Side-chain changes in a minibinder against a DUF721 protein

The surface covered by this binder was mostly a stretch of beta strands, where hydrophobic side chains lay among polar ones and exposed backbone, with loops and helices at the rim. It belonged to a DUF721 domain-containing protein from Selenomonadaceae. The binder, an 85-residue minibinder, lay against it mainly through its first two helices. All structures and binding effects described here were computed, and none was measured.

Target sequence: MMEKEWLLNNPHLTAEKMSPIEERIPAARAEVHEGLSRAKGILGEEGYKKYLAPLQNLAKSGTTLLVTVRTARERTMLVKECLPALKEAFGANVVKVVAV

Starting binder sequence: SEEEEERARALVRLLRRLLEKFIEQIDAEELRRSGRELKRLVIKNVMQIARAQGVEVTPELERLLRREGEEVYREAIERARRENQ

Folding the sequences together gives this model.
């Protein structure tokens, strides 16, 4: 039984799509790409692939970073393993994480 | 078109869900201090998600999302002000 019709019609919001976050962020959002690159340097290639590549989206204004993930498990792991790296990479004082 | 209207309604539902979930993570003091910035960031986030899916974010859709976000924010502020716990 379908849970949400729109999500089934938009595969980028489901776990079925495997494209890394940096391929889904437009080039015009240079600050986000720079932050992701710095985070990759801090977490290493494997940490980046495991925790950041699957992110749904990132939005930053000033020193606040909002992070959207797809599942509660992903939120838990990101909060547990990556908050310091995200704060440093994006120059953020506050990082908020929500599962869609 | 009907497809465009259905997509707009789905994006409004996503916006409301996300903003409410982020508001749940903060107390009333943080909501008053930082809630306007949170609202603006969540609206921006939803528009970015829509664009990533190939959905055109017209000025009309942007206005709708901003209005709905403002409504959720105002409801949260009024609820926090009225509730004594």
């Amino acid at each position: 039984m379908m849970e949400k019709e729109w999500l089934l019609n938009n595969p980028h919001l489901t776990a079925e799509k495997m494209s890394p976050i940096e391929e889904r962020i437009p080039a015009a959002r240079a600050e986000v790409h720079e932050g992701l690159s710095r985070a990759k340097g801090i977490l290493g290639e494997e940490g980046y692939k495991k925790y950041l590549a699957p992110l749904q989206n990132l939005a930053k204004s000033g020193t606040t970073l909002l992070v959207t993930v797809r599942t509660a498990r992903e939120r838990t792991m990101l909060v547990k393993e990556c908050l310091p790296a995200l704060k440093e990479a994006f120059g953020a004082n506050v990082v908020k994480v929500v599962a869609v | 078109s009907e497809e465009e209207e259905e997509r707009a309604r789905a994006l409004v539902r996503l916006l409301r869900r996300l903003l409410e979930k982020f508001i749940e993570q903060i107390d009333a003091e943080e909501l008053r201090r930082s809630g306007r910035e949170l609202k603006r960031l969540v609206i921006k986030n939803v528009m970015q998600i829509a664009r990533a899916q190939g959905v055109e974010v017209t000025p009309e859709l942007e206005r709708l999302l901003r209005r709905e976000g403002e409504e959720v924010y105002r409801e949260a502020i009024e609820r926090a002000r009225r509730e004594n716990q």

Each trial changed the reference, meaning the best design up to that point, and was judged against it.

Trial 1 put isoleucine in place of Leu18 and methionine in place of Ile49, and was predicted to be strongly beneficial. On helix 1, Ile18 kept leucine's contact with target Val100 and added Val98. On helix 2, Met49 stayed against target Asn57 and also reached Thr68. A longer, flexible side chain may have fitted that surface better, although neither change was tested alone. Both were carried forward.

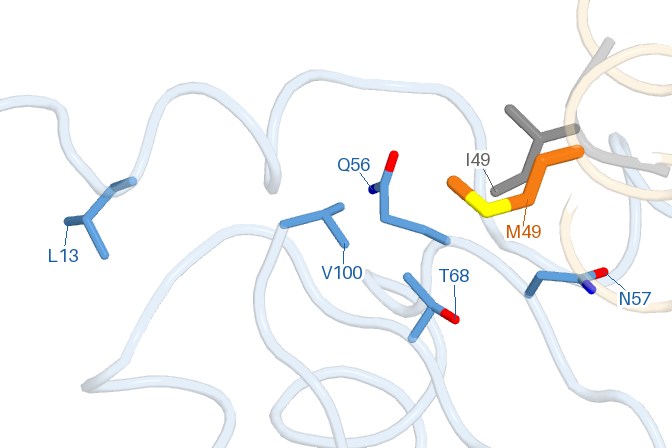
Methionine in place of Ile49 near target Asn57 and Thr68, with the old side chain gray, the new one orange and target residues blue. Only one of the repeated predictions is pictured each time, with dashes for its possible hydrogen bonds; the description keeps to bonds found in a majority of the models.

In trial 2, serine in place of Asn45 and leucine in place of Met49 were computed to be highly unfavorable. In the reference, Asn45 on helix 2 hydrogen-bonded to target Asn57 and Thr68 while resting against Ala59 and Leu66. The variant could not be placed reliably on the target, so there were no new contacts to compare.

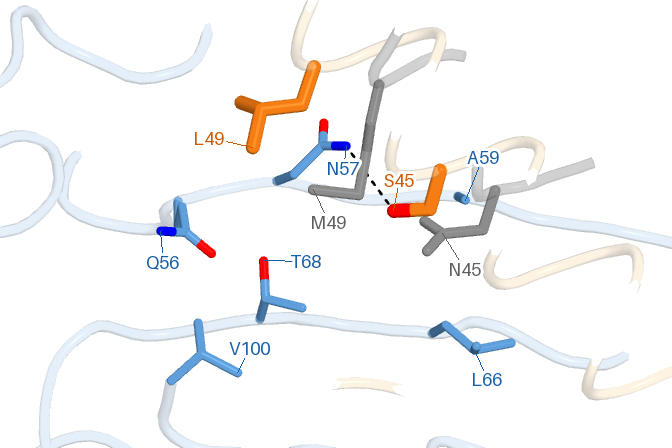
Serine in place of Asn45 and leucine in place of Met49, with target Asn57, Ala59, Leu66 and Thr68.

Trial 3 tested serine in place of Asn45 alone, which the calculation strongly disfavored. Serine still hydrogen-bonded to target Asn57, but lost the bond to Thr68 and the packing against Ala59 and Leu66, and the binder shifted. It was probably too short to span the site as asparagine's amide had.

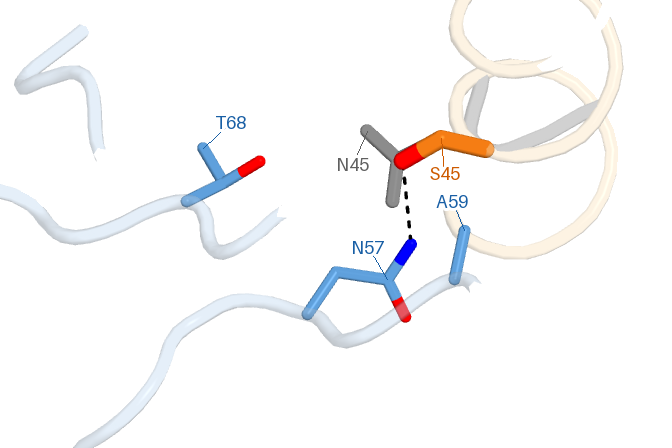
Serine in place of Asn45 near target Asn57, Ala59 and Thr68, with the old binder overlaid on the new pose.

Glutamate in place of Gln48, in trial 4, was predicted to be strongly deleterious. This helix 2 glutamine had hydrogen-bonded to target Arg29 and Asn57. Glutamate formed a salt bridge with the arginine but let go of the asparagine, and the binder moved, losing some helix 1 packing. An amide can both donate and accept hydrogen bonds, which may have mattered more here than a matching charge.

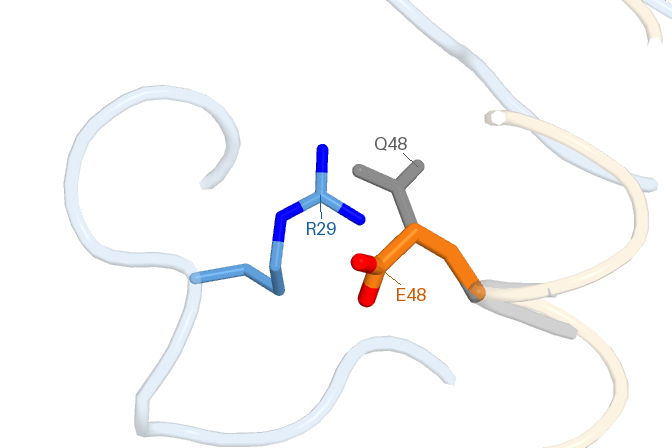
Glutamate in place of Gln48 beside target Arg29, with the old binder overlaid on the new pose.

Trial 5 put glutamine in place of Lys21 and was computed to be favorable. Like lysine, glutamine hydrogen-bonded from helix 1 to the backbone of target Ala99, but it also lay against Val98 and bonded to Arg75. A neutral amide plausibly made a better neighbor for that arginine than another positive charge. This variant became the reference.

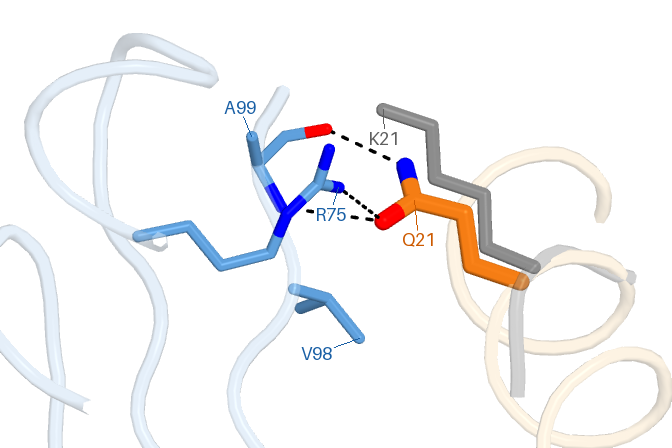
Glutamine in place of Lys21 near target Arg75, Val98 and Ala99, with the old binder overlaid on the new pose.

Trial 6 combined alanine in place of Asn45 with arginine in place of Gln53, and was heavily disfavored by the calculation. Alanine gave up asparagine's hydrogen bonds and only grazed the strands. At the end of helix 2, Arg53 traded contact with target Leu7 for packing against Leu13 and a hydrogen bond to Gln56. Given trial 3, losing binder Asn45 was the likelier cause, though arginine's effect was not isolated.

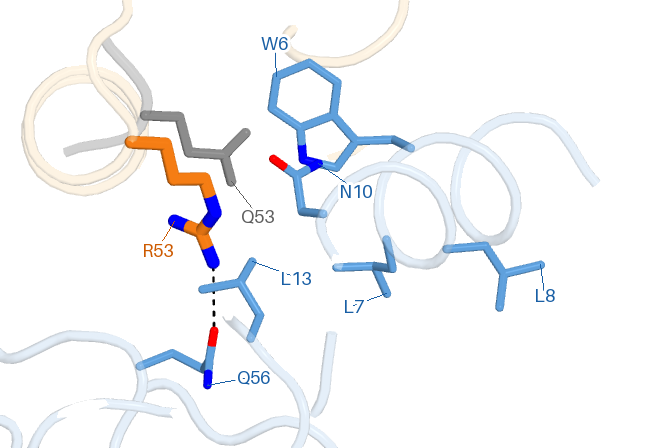
Arginine in place of Gln53, with target Leu7, Leu13 and Gln56.

In trial 7, leucine in place of Ile18 and valine in place of Phe22 were predicted to be beneficial. The restored Leu18 touched target Val98 but not Val100. A turn along helix 1, Phe22 had rested against target Leu66, Lys96 and Val98, whereas valine hardly reached the surface. These thinner contacts did not explain the gain, and neither change could be credited alone. Both entered the reference.

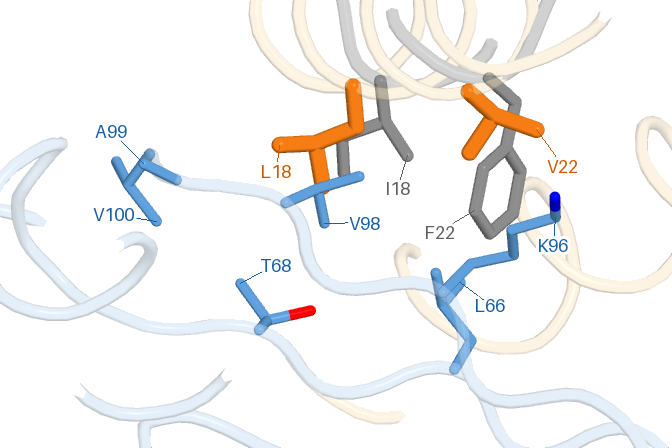
Leucine in place of Ile18 and valine in place of Phe22, with target Leu66, Lys96, Val98 and Val100.

Trial 8 paired histidine in place of Arg13 with isoleucine in place of Val55, and the predicted effect was neutral. On helix 1, Arg13 had no stable partner, and histidine only brushed target Glu3. In the binder's loop, isoleucine leaned on target Trp6 as valine had, so the chemistry there was much the same. The reference stayed.

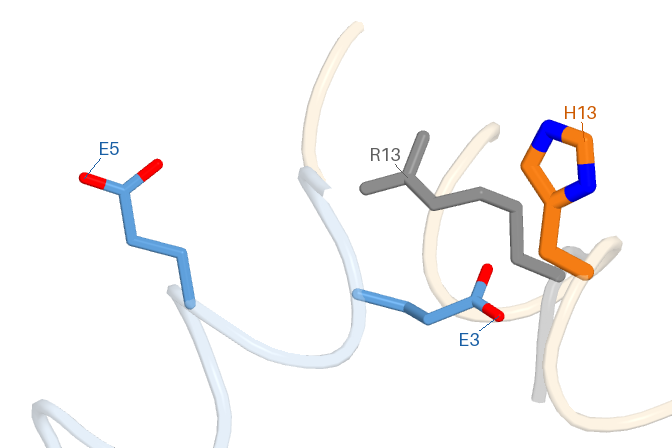
Histidine in place of Arg13, with target Glu3 and Glu5.

Arginine in place of Glu6, in trial 9, was neither favored nor disfavored by the calculation. Early in helix 1, glutamate had skimmed target Glu3 and Trp6, and arginine found no lasting contact, though binder Arg13 gained a salt bridge to target Glu3. The position seemed too peripheral for its charge to matter, and the change was not kept.

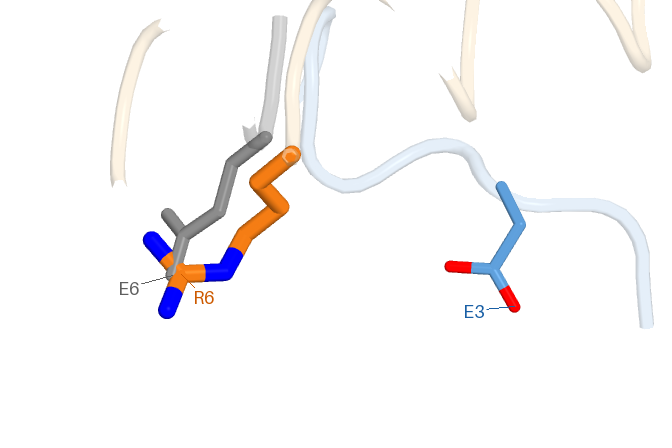
Arginine in place of Glu6, with target Glu3.

Trial 10 put leucine in place of Met49 and was predicted to be neutral. Leucine remained against target Asn57 and exchanged Thr68 for Gln56, so either hydrophobic side chain appeared adequate. This also pointed to serine as the main problem in trial 2, although the reference had since changed. Methionine was retained.

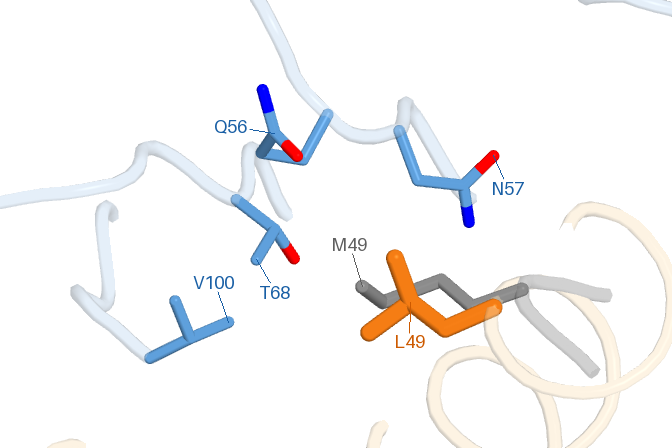
Leucine in place of Met49, with target Gln56, Asn57 and Thr68.

In trial 11, tyrosines in place of Arg7 and Asn45 were computed to be very unfavorable. Arg7, on helix 1, had lain against target Trp6, and Asn45 had linked target Asn57 and Thr68. No dependable bound arrangement emerged for the variant. A bulky ring may not have fitted asparagine's space, but the loss of Arg7 could also have contributed.

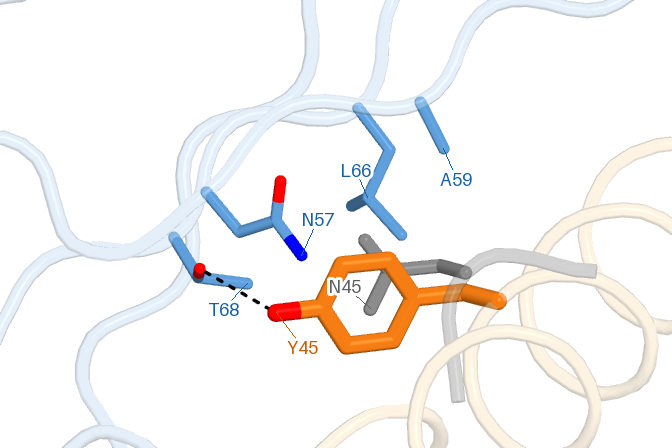
Tyrosine in place of Asn45, with target Asn57, Ala59, Leu66 and Thr68.

For trial 12, glycine in place of Gln53 had a neutral predicted effect. Contact with target Leu7 disappeared, leaving a faint touch on target His12. The binder shifted, and helix 1 lost some packing against target Trp6 and Leu7, which suggested that these rim contacts were dispensable. The reference kept its glutamine.

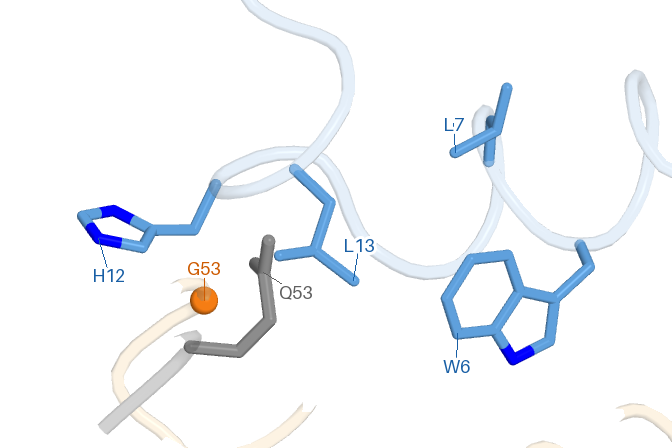
Glycine in place of Gln53, with target Trp6, Leu7, His12 and Leu13.

Tyrosine in place of Leu38, in trial 13, was computed to be neutral. Leucine on helix 2 had scarcely reached target Thr64 and Lys96, whereas tyrosine packed against both and against Val94. There seemed to be room for a ring, but the added contact brought no clear predicted gain, and leucine stayed.

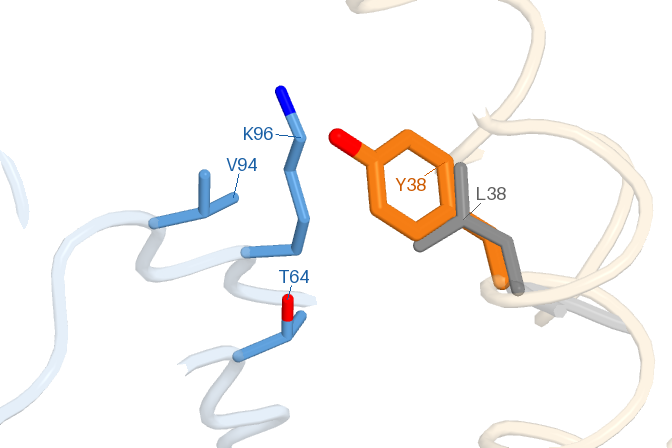
Tyrosine in place of Leu38, with target Thr64, Val94 and Lys96.

Trial 14 put glutamine in place of Glu30, and the calculation showed no preference. The salt bridge from helix 2 to target Lys96 vanished, while binder Gln25 came to rest against that lysine. Surface salt bridges often contribute little because water competes for both charges, which may have applied here. The change was not carried forward.

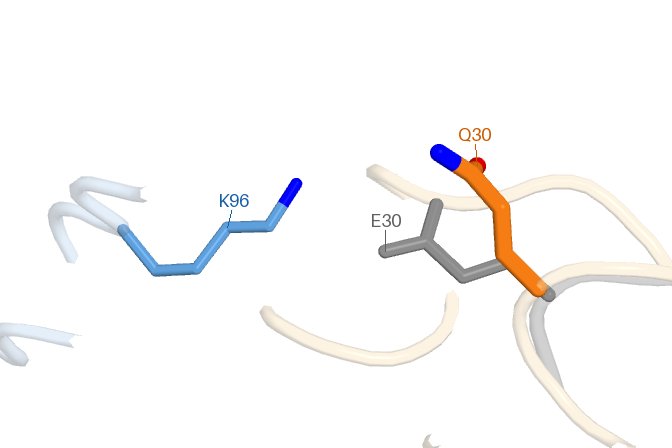
Glutamine in place of Glu30, with target Lys96.

In trial 15, histidine in place of Arg17 and proline in place of Leu41 were predicted to be severely deleterious. On helix 1, histidine lost arginine's packing against target Val100 and the hydrogen bond to its backbone. Leu41 had covered target Ala59, Lys60, Thr64 and Leu66, but proline reached only Ser61 and Thr64, and the binder shifted. Proline lacks a backbone amide hydrogen and may also have distorted helix 2, though the two changes were not separated.

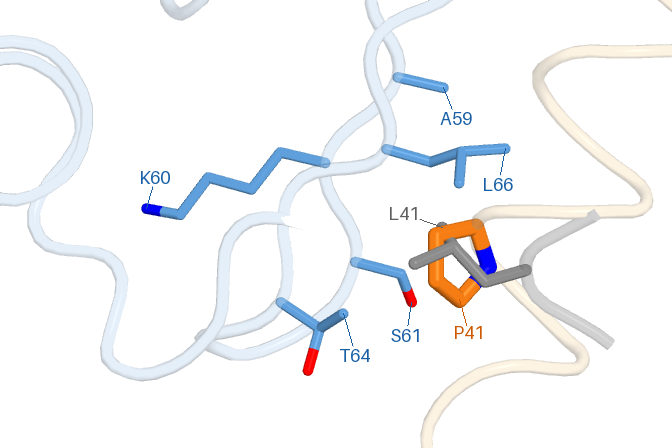
Proline in place of Leu41, with target Ala59, Lys60, Ser61, Thr64 and Leu66.

Trial 16, with aspartate in place of Arg7 and methionine in place of Glu30, was strongly disfavored by the calculation. The old side chains had contacted target Trp6 and Lys96, respectively, and the variant had no trustworthy position on the target. Each contact had been lost in an earlier neutral trial, so neither loss alone readily explained this result.

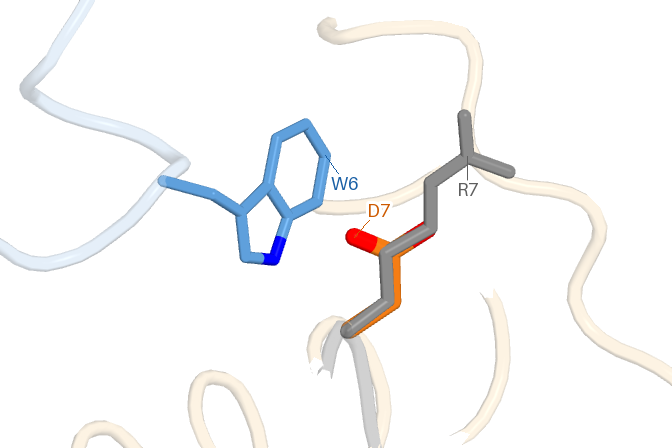
Aspartate in place of Arg7 beside target Trp6, with the variant overlaid on the reference's pose.

The best design overall was the reference set in trial 7, which the calculation strongly favored over the start. It carried glutamine in place of Lys21, valine in place of Phe22 and methionine in place of Ile49, and its interface was modelled with confidence.

Final binder sequence: SEEEEERARALVRLLRRLLEQVIEQIDAEELRRSGRELKRLVIKNVMQMARAQGVEVTPELERLLRREGEEVYREAIERARRENQ

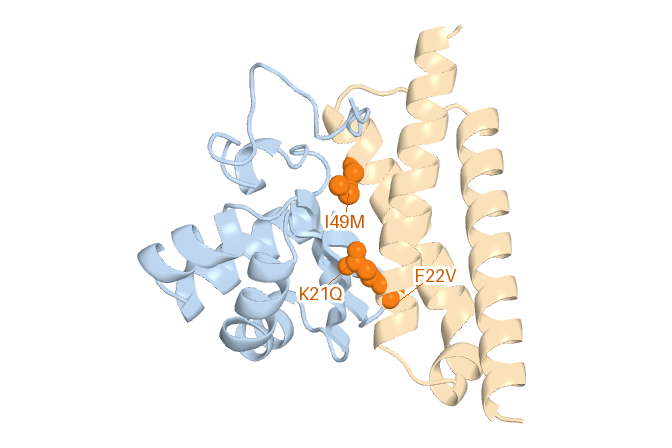
The final complex, with the target pale blue, the binder pale orange and side chains that differ from the start as orange spheres.

Against this target, the predictions favored neutral amides supported by hydrophobic packing. The clearest cases were binder Asn45, bridging target Asn57 and Thr68; binder Gln48, linking target Arg29 and Asn57; and binder Gln21, meeting target Val98 and the backbone of Ala99. Around them, the favored binder had leucines at 18 and 41, valine at 22 and methionine at 49, where leucine served about equally well. Support for these hydrophobic choices came mostly from paired changes.

Binder positions 6, 13, 30, 38, 53 and 55 each tolerated a substitution without predicted gain. The calculations argued against shortening Asn45 or putting glutamate at 48, and, less directly, against a bulky ring at 45, proline at 41, methionine at 30, or replacing Arg7 or Arg17. Above all, they favored keeping the hydrogen-bonding amides of helix 2 around target Asn57.